# Fitting a minibinder to an Escherichia coli adhesin

A tryptophan stands out from one strand of the binding site on this Escherichia coli adhesin, and several side chains of a 68-residue minibinder gather around it. Every structure and binding verdict here comes from computation, with no experimental measurement behind it.

Target: MKNNKAFYRSALATAIVMALSAPAFAADNAVSTTPVTLDKDKTTLDQDVVINGDKKITAVTIETSDSDKDLNVTFGGHDITAASTVNQDFVEGVKVSGNKNVVINATDSTITAQGEGTYVRTAMVIDSTGDVVVNGGNFVAKNEKGSATGISLEGAQGNNEPPRESWRLNSLRKR

Starting binder: MAKNVNIRKYRNEDGSTVVEVELADGTVVELELDDDDDDDDSVLEVPVGNDTLIFRKRKNKIDITIEQ

A model of the two together, with the target as the first chain:
């Protein structure tokens, strides 16, 4: 007997409609065409970011080093796009840097890194020694000529630690 | 269908790094790794429905991709 599924879908649809109703204020469609830094002084993205260029592109940088505390950053459902046509330049949607813990709220945001090039297009680069939590987000990387990576995690360093196995699958579960 | 994922990267007490990826269907993959895998490209592929979650480890780098 398949009961209760209709109620669940109905409640989910209501939540989506309420979210769409709120964007009436955002119908101005303003975008940033200059890279944005989020840090202790600016933790909220307040418009879409669209960077097109002929050089190395990082559209949004989340910098934690200057903060005394862990950060909570939000994209507010805004989209982030980085694109370059230069073959020899990296293209990054979002880069996380520094040494403090950060929570990144990317719900309903699409982060895109694109453009043809021999260097990688990466939607999000995590280059931080702090803990990083990413809530939500769609990560899109496109490169018809070279590599494309959704999310890259760098900076996991353990100096003088004994070697371990490269990978261990600790768990696979479905909530 | 929205493709919202959740990612957690944190460091254990023993210095190892843990990466957890939660997919939209509720599937969670948790990996524990260390940071001195020298020159081997290690690839872990986890089938999730009609998609494949691919982890590629390089020296000091983990790349995460979802492909069909």
């Amino acid at each position: 007997m398949k009961n209760n599924k209709a109620f669940y879908r109905s409640a989910l649809a209501t939540a989506i409609v309420m979210a769409l109703s709120a964007p009436a204020f955002a119908a101005d469609n303003a975008v940033s065409t200059t890279p944005v830094t989020l840090d202790k002084d600016k933790t909220t993205l307040d418009q879409d970011v669209v960077i097109n260029g002929d050089k190395k592109i990082t559209a949004v940088t989340i910098e934690t080093s200057d903060s005394d505390k862990d950060l909570n950053v939000t994209f507010g459902g805004h989209d982030i796009t980085a694109a370059s046509t230069v073959n020899q330049d990296f293209v990054e949607g979002v880069k996380v840097s520094g040494n403090k813990n950060v929570v990144i709220n990317a719900t309903d945001s699409t982060i895109t890194a694109q453009g043809e090039g021999t260097y990688v297009r990466t939607a999000m680069v995590i280059d931080s020694t702090g803990d990083v939590v990413v809530n939500g987000g769609n990560f899109v990387a496109k490169n018809e000529k070279g590599s494309a990576t959704g999310i890259s995690l760098e900076g996991a360093q353990g100096n003088n630690e004994p070697p371990r196995e490269s990978w261990r699958l600790n768990s696979l579960r479905k909530r | 269908m929205a493709k919202n994922v959740n990612i957690r990267k944190y460091r254990n007490e023993d210095g190892s790094t843990v990466v957890e990826v939660e997919l939209a269907d509720g599937t969670v993959v948790e990996l524990e790794l260390d940071d001195d895998d020298d020159d081997d490209d290690s690839v872990l592929e986890v089938p999730v429905g009609n998609d494949t979650l691919i982890f590629r480890k390089r020296k000091n780098k983990i790349d995460i991709t979802i492909e069909q």

That tryptophan is the target's Trp167. The binder's first, third and sixth strands pair with target strands around Val134, Asn170 and Ile151, respectively, and an aspartate-rich binder loop follows the third. Each candidate is compared with the reference, the best design so far.

## Glutamate in place of Lys3

The predicted annotation for glutamate in place of the binder's Lys3 is affinity-neutral. Either loop residue only grazes the target's Gly137 and Asn138, which may explain why reversing the charge matters little, even though the pose shifts. The starting design remains the reference.

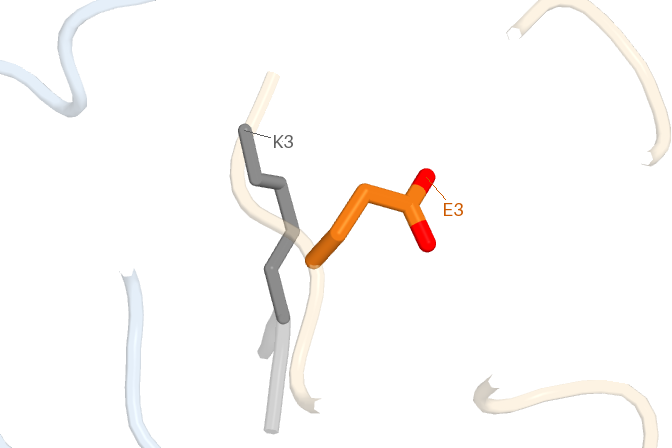
Glutamate replaces Lys3, with the old side chain gray and the new one orange; target residues, blue in these close-ups, are too distant to appear here. The close-ups each come from a single predicted structure, whose polar contacts are dashed; some don't hold up in repeat predictions, and the text doesn't count them.

## Tyrosine in place of Ser42

With tyrosine in place of Ser42, the binder likely binds as before. Serine already rests against the target's Trp167, and the larger ring keeps that partner without evident benefit. Serine stays.

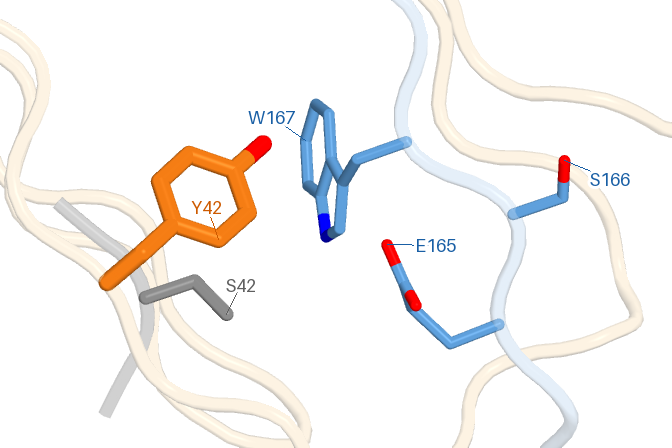
Tyrosine replaces Ser42 beside the target's Glu165, Ser166 and Trp167.

## Serine in place of Asp35

Binding with serine in place of Asp35 is predicted to be stronger. The aspartate brushes the target's Gln157, while the serine brushes Asn159 and Glu165. Such light contacts explain little, though removing a negative charge from an acidic loop near Glu165 may ease repulsion. This candidate becomes the reference.

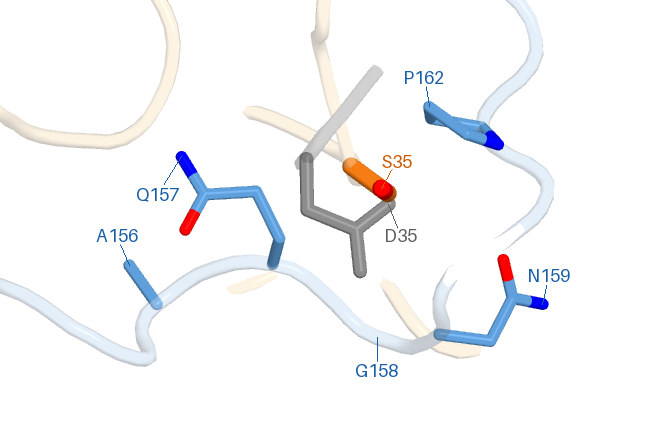
Serine replaces Asp35 near the target's Gln157, Gly158 and Asn159.

## Leucine in place of Asp34

Introduced into the binder, leucine in place of Asp34 gives a greatly improved predicted affinity. Where aspartate hardly reaches the target's Glu165, leucine lies against Glu165, Ser166, Trp167 and Arg168, and its backbone hydrogen-bonds with Asn160 and Ser166. A nonpolar side chain probably settles against the tryptophan and the neighboring aliphatic stems more easily than a carboxylate, which is costly to strip of water. Leu34 joins Ser35 in the reference.

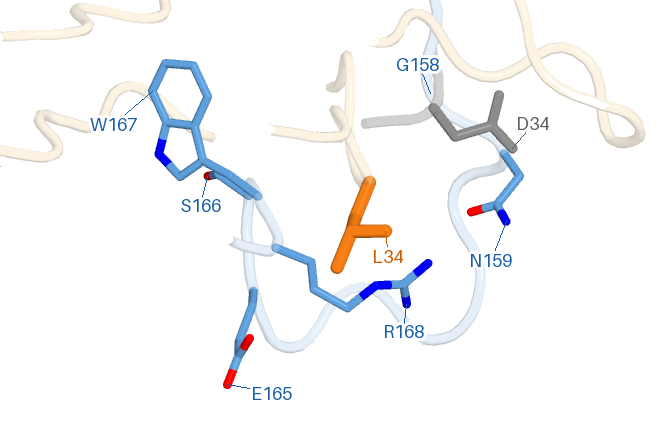
Leucine replaces Asp34 beside the target's Glu165, Ser166, Trp167 and Arg168.

## Phenylalanine in place of Tyr10

Phenylalanine in place of Tyr10 is annotated as affinity-neutral in the prediction. Both rings lean on the target's Asp131, suggesting that the hydroxyl adds little. The reference keeps tyrosine.

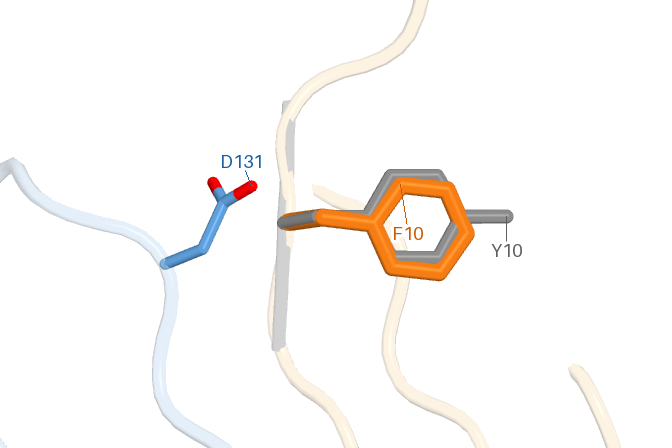
Phenylalanine replaces Tyr10 next to the target's Asp131.

## Proline in place of Ser35

After proline replaces Ser35, the binder likely binds much more loosely. In the reference, Ser35 now shares a backbone hydrogen bond with the target's Ser166; proline loses it and contacts Gly158 instead. With no amide hydrogen and a constrained backbone, proline probably cannot support this pairing. Serine is retained.

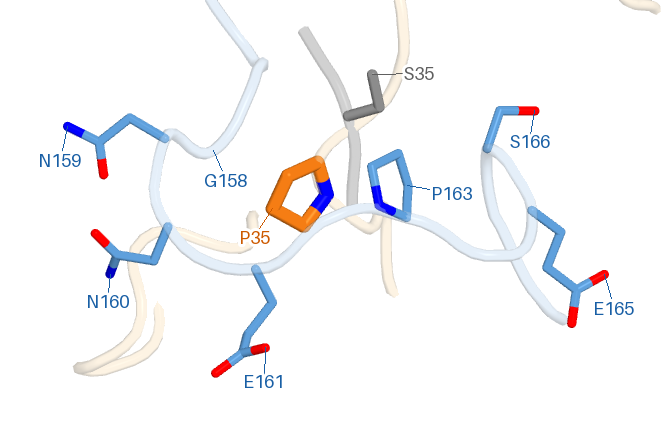
Proline replaces Ser35 near the target's Gly158, Glu165 and Ser166.

## Glutamate in place of Thr27

Computed binding with glutamate in place of Thr27 is about the same. Threonine skims the target's Leu172, Arg173 and Lys174, whereas glutamate lies against Lys174. The charges are complementary, but no salt bridge appears, and the mutation is set aside.

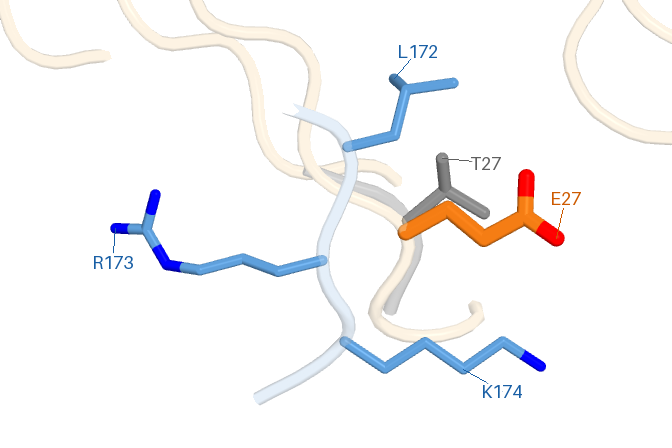
Glutamate replaces Thr27 alongside the target's Leu172, Arg173 and Lys174.

## Phenylalanine in place of Tyr10, glutamate in place of Asp41

Introduced together, phenylalanine in place of Tyr10 and glutamate in place of Asp41 improve the predicted affinity. The ring still rests on the target's Asp131, and neither acid at binder position 41 has a lasting target contact. Elsewhere, the binder's Ser35 gains hydrogen bonds to the backbone of the target's Glu165.

Since Phe10 alone is neutral, Glu41 or the combination seems responsible, perhaps by adjusting the loop; direct contacts do not explain it. Both mutations enter the reference.

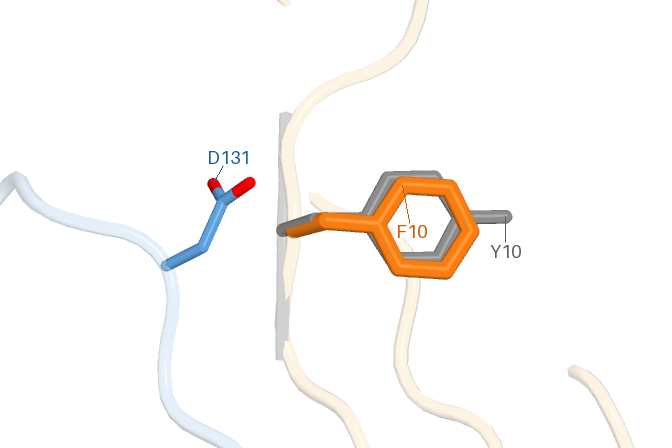
Phenylalanine replaces Tyr10 beside the target's Asp131 in the double mutant.

## Asparagine in place of Asp14

For asparagine in place of Asp14, the computed annotation is affinity-neutral. Aspartate only just reaches the target's Asn159, and asparagine has no persistent partner, so there is apparently little to lose. The reference is unchanged.

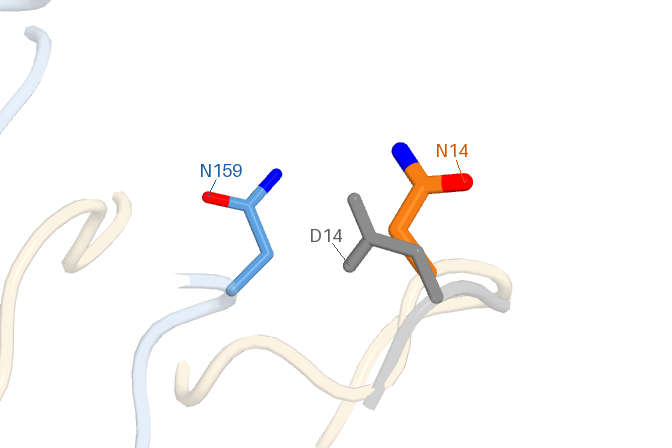
Asparagine replaces Asp14 near the target's Asn159.

## Leucine in place of Lys57

With leucine in place of Lys57, the binder likely binds far more loosely. Lysine does two jobs, lying against the target's Trp167 and hydrogen-bonding to Ser166. Leucine contacts Trp167 and Arg168 but cannot make that bond, and contacts rearrange elsewhere, with the binder's Arg11 losing the target's Gln157. The position seems to need a polar tip on a long stem, so lysine stays.

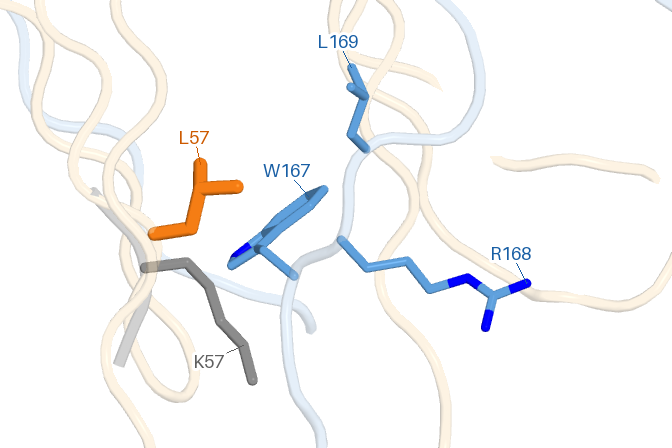
Leucine replaces Lys57 near the target's Trp167, Arg168 and Leu169, with the old binder laid onto the new pose.

## Methionine in place of Leu33

Binding with methionine in place of Leu33 is expected to be much the same. Both meet the target's Ala156 and Gln157, and methionine also reaches Gly158. Either nonpolar side chain appears adequate, and the reference keeps leucine.

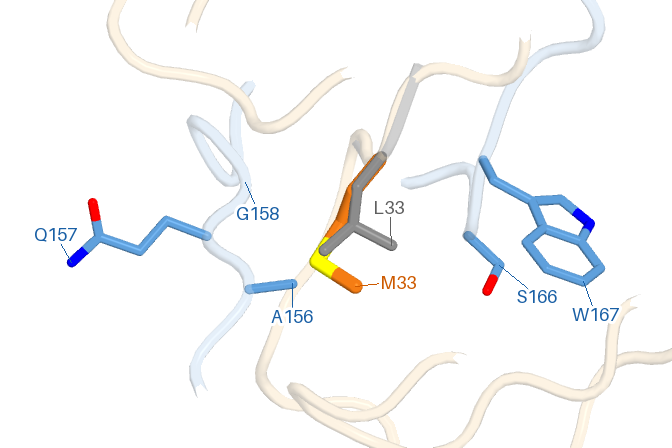
Methionine replaces Leu33 beside the target's Ala156, Gln157 and Gly158.

## Glutamine in place of Asp38

Introduced into the acidic loop, glutamine in place of Asp38 leaves predicted affinity essentially conserved. A glancing contact with the target's Ser166 gives way to a hydrogen bond with the backbone of Arg164. That bond may be worth little more than one to water, and the mutation is not kept.

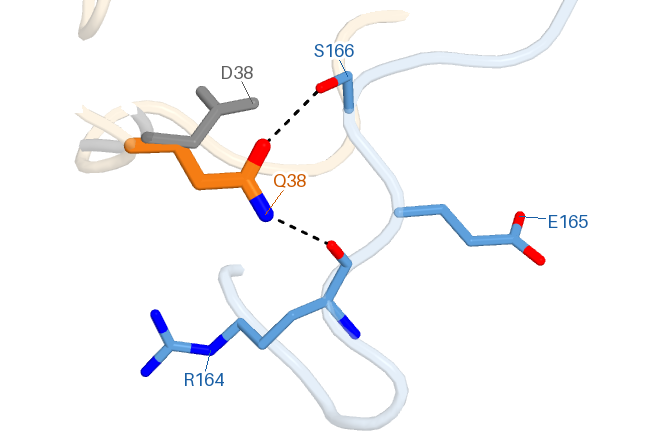
Glutamine replaces Asp38 near the target's Arg164, Glu165 and Ser166.

## Leucine in place of Lys9, tyrosine in place of Leu34

The predicted annotation for leucine in place of Lys9 together with tyrosine in place of Leu34 is strongly affinity-reducing. Leu9 keeps the backbone pairing with the target's Val132 and the contact with Leu153, but lacks lysine's hydrogen bonds to the backbone of Ser128 and Gly130.

Tyr34 hydrogen-bonds to the target's Arg168 and still pairs with Ser166, but gives up leucine's packing against Glu165, Trp167 and Arg168 and its backbone bonds with Asn159 and Asn160. Either set of losses could matter, and their effects cannot be separated. Neither mutation is adopted.

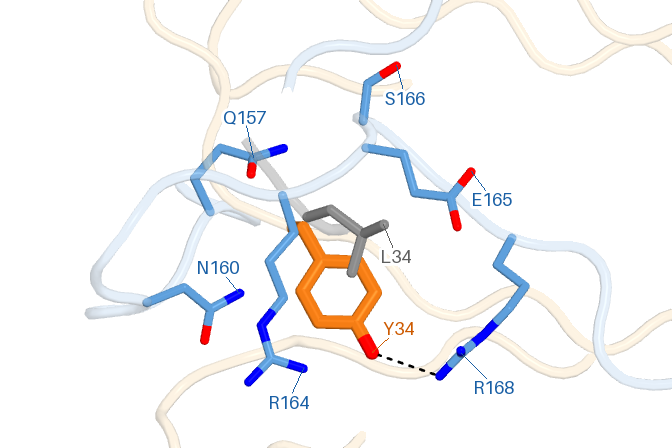
Tyrosine replaces Leu34 near the target's Glu165, Ser166 and Arg168, with the old binder laid onto the new pose.

## Threonine in place of Ile7, tryptophan in place of Phe55

After threonine replaces Ile7 and tryptophan replaces Phe55, the binder likely binds much more loosely, and the prediction finds no reliable placement for it. In the reference, Ile7 pairs with the target's Val134 and nestles against Val134 and Ile151, while Phe55 meets Trp167. Threonine may be too small and polar, or tryptophan too bulky, but without a trustworthy pose or single mutants both remain guesses. The reference stands.

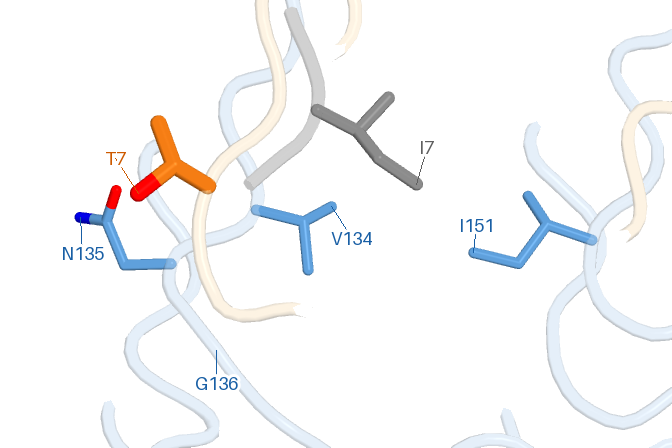
Threonine replaces Ile7 near the target's Val134 and Ile151, with the variant laid onto the earlier design's pose.

## Isoleucine in place of Phe10

Binding with isoleucine in place of Phe10 is predicted to be weaker. Isoleucine still touches the target's Asp131, so the contacts offer no clear explanation. Given that tyrosine and phenylalanine perform alike, a flat ring may suit this spot better than a branched side chain. Phenylalanine stays.

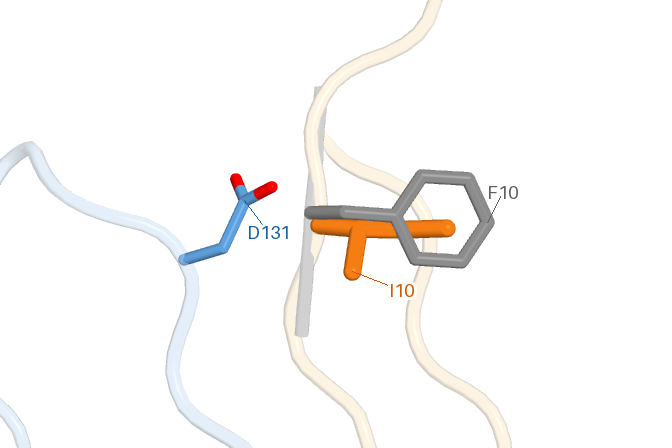
Isoleucine replaces Phe10 next to the target's Asp131.

## The resulting design

The best design carries Phe10, Leu34, Ser35 and Glu41. Its modelled interface is confident, and it is predicted to bind far better than the starting binder.

Sequence: MAKNVNIRKFRNEDGSTVVEVELADGTVVELELLSDDDDDESVLEVPVGNDTLIFRKRKNKIDITIEQ

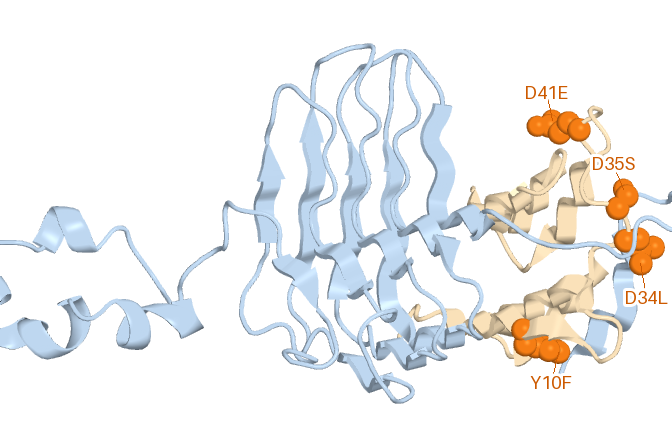
The whole complex shows the target in pale blue, the binder in pale orange, and the side chains that differ from the start as orange spheres.

## What this target wants

The predictions favor a binder that pairs backbone with the target's strands, through binder residues 5, 7 and 9, residues 28, 30 and 32, and residues 62 and 64. Nonpolar side chains back this up, with Ile7 against the target's Val134 and Ile151, and Val19, Ile62 and Ile64 against its Leu153.

Around the target's Trp167, they favor a largely nonpolar cluster including the binder's Leu31, Leu34, Leu44 and Phe55, with Lys57 also supplying a hydrogen bond to the target's Ser166. Binder position 35 does best with a small, neutral residue free to pair its backbone, and position 10 with an aromatic ring. Glu41 is favored alongside Phe10, for unclear reasons.

They disfavor aspartate at binder position 34, aspartate or proline at 35, leucine at 57 and isoleucine at 10, as well as the pairs Leu9 with Tyr34 and Thr7 with Trp55. An added contact at the margins, as with Glu27 or Gln38, brings no clear predicted gain.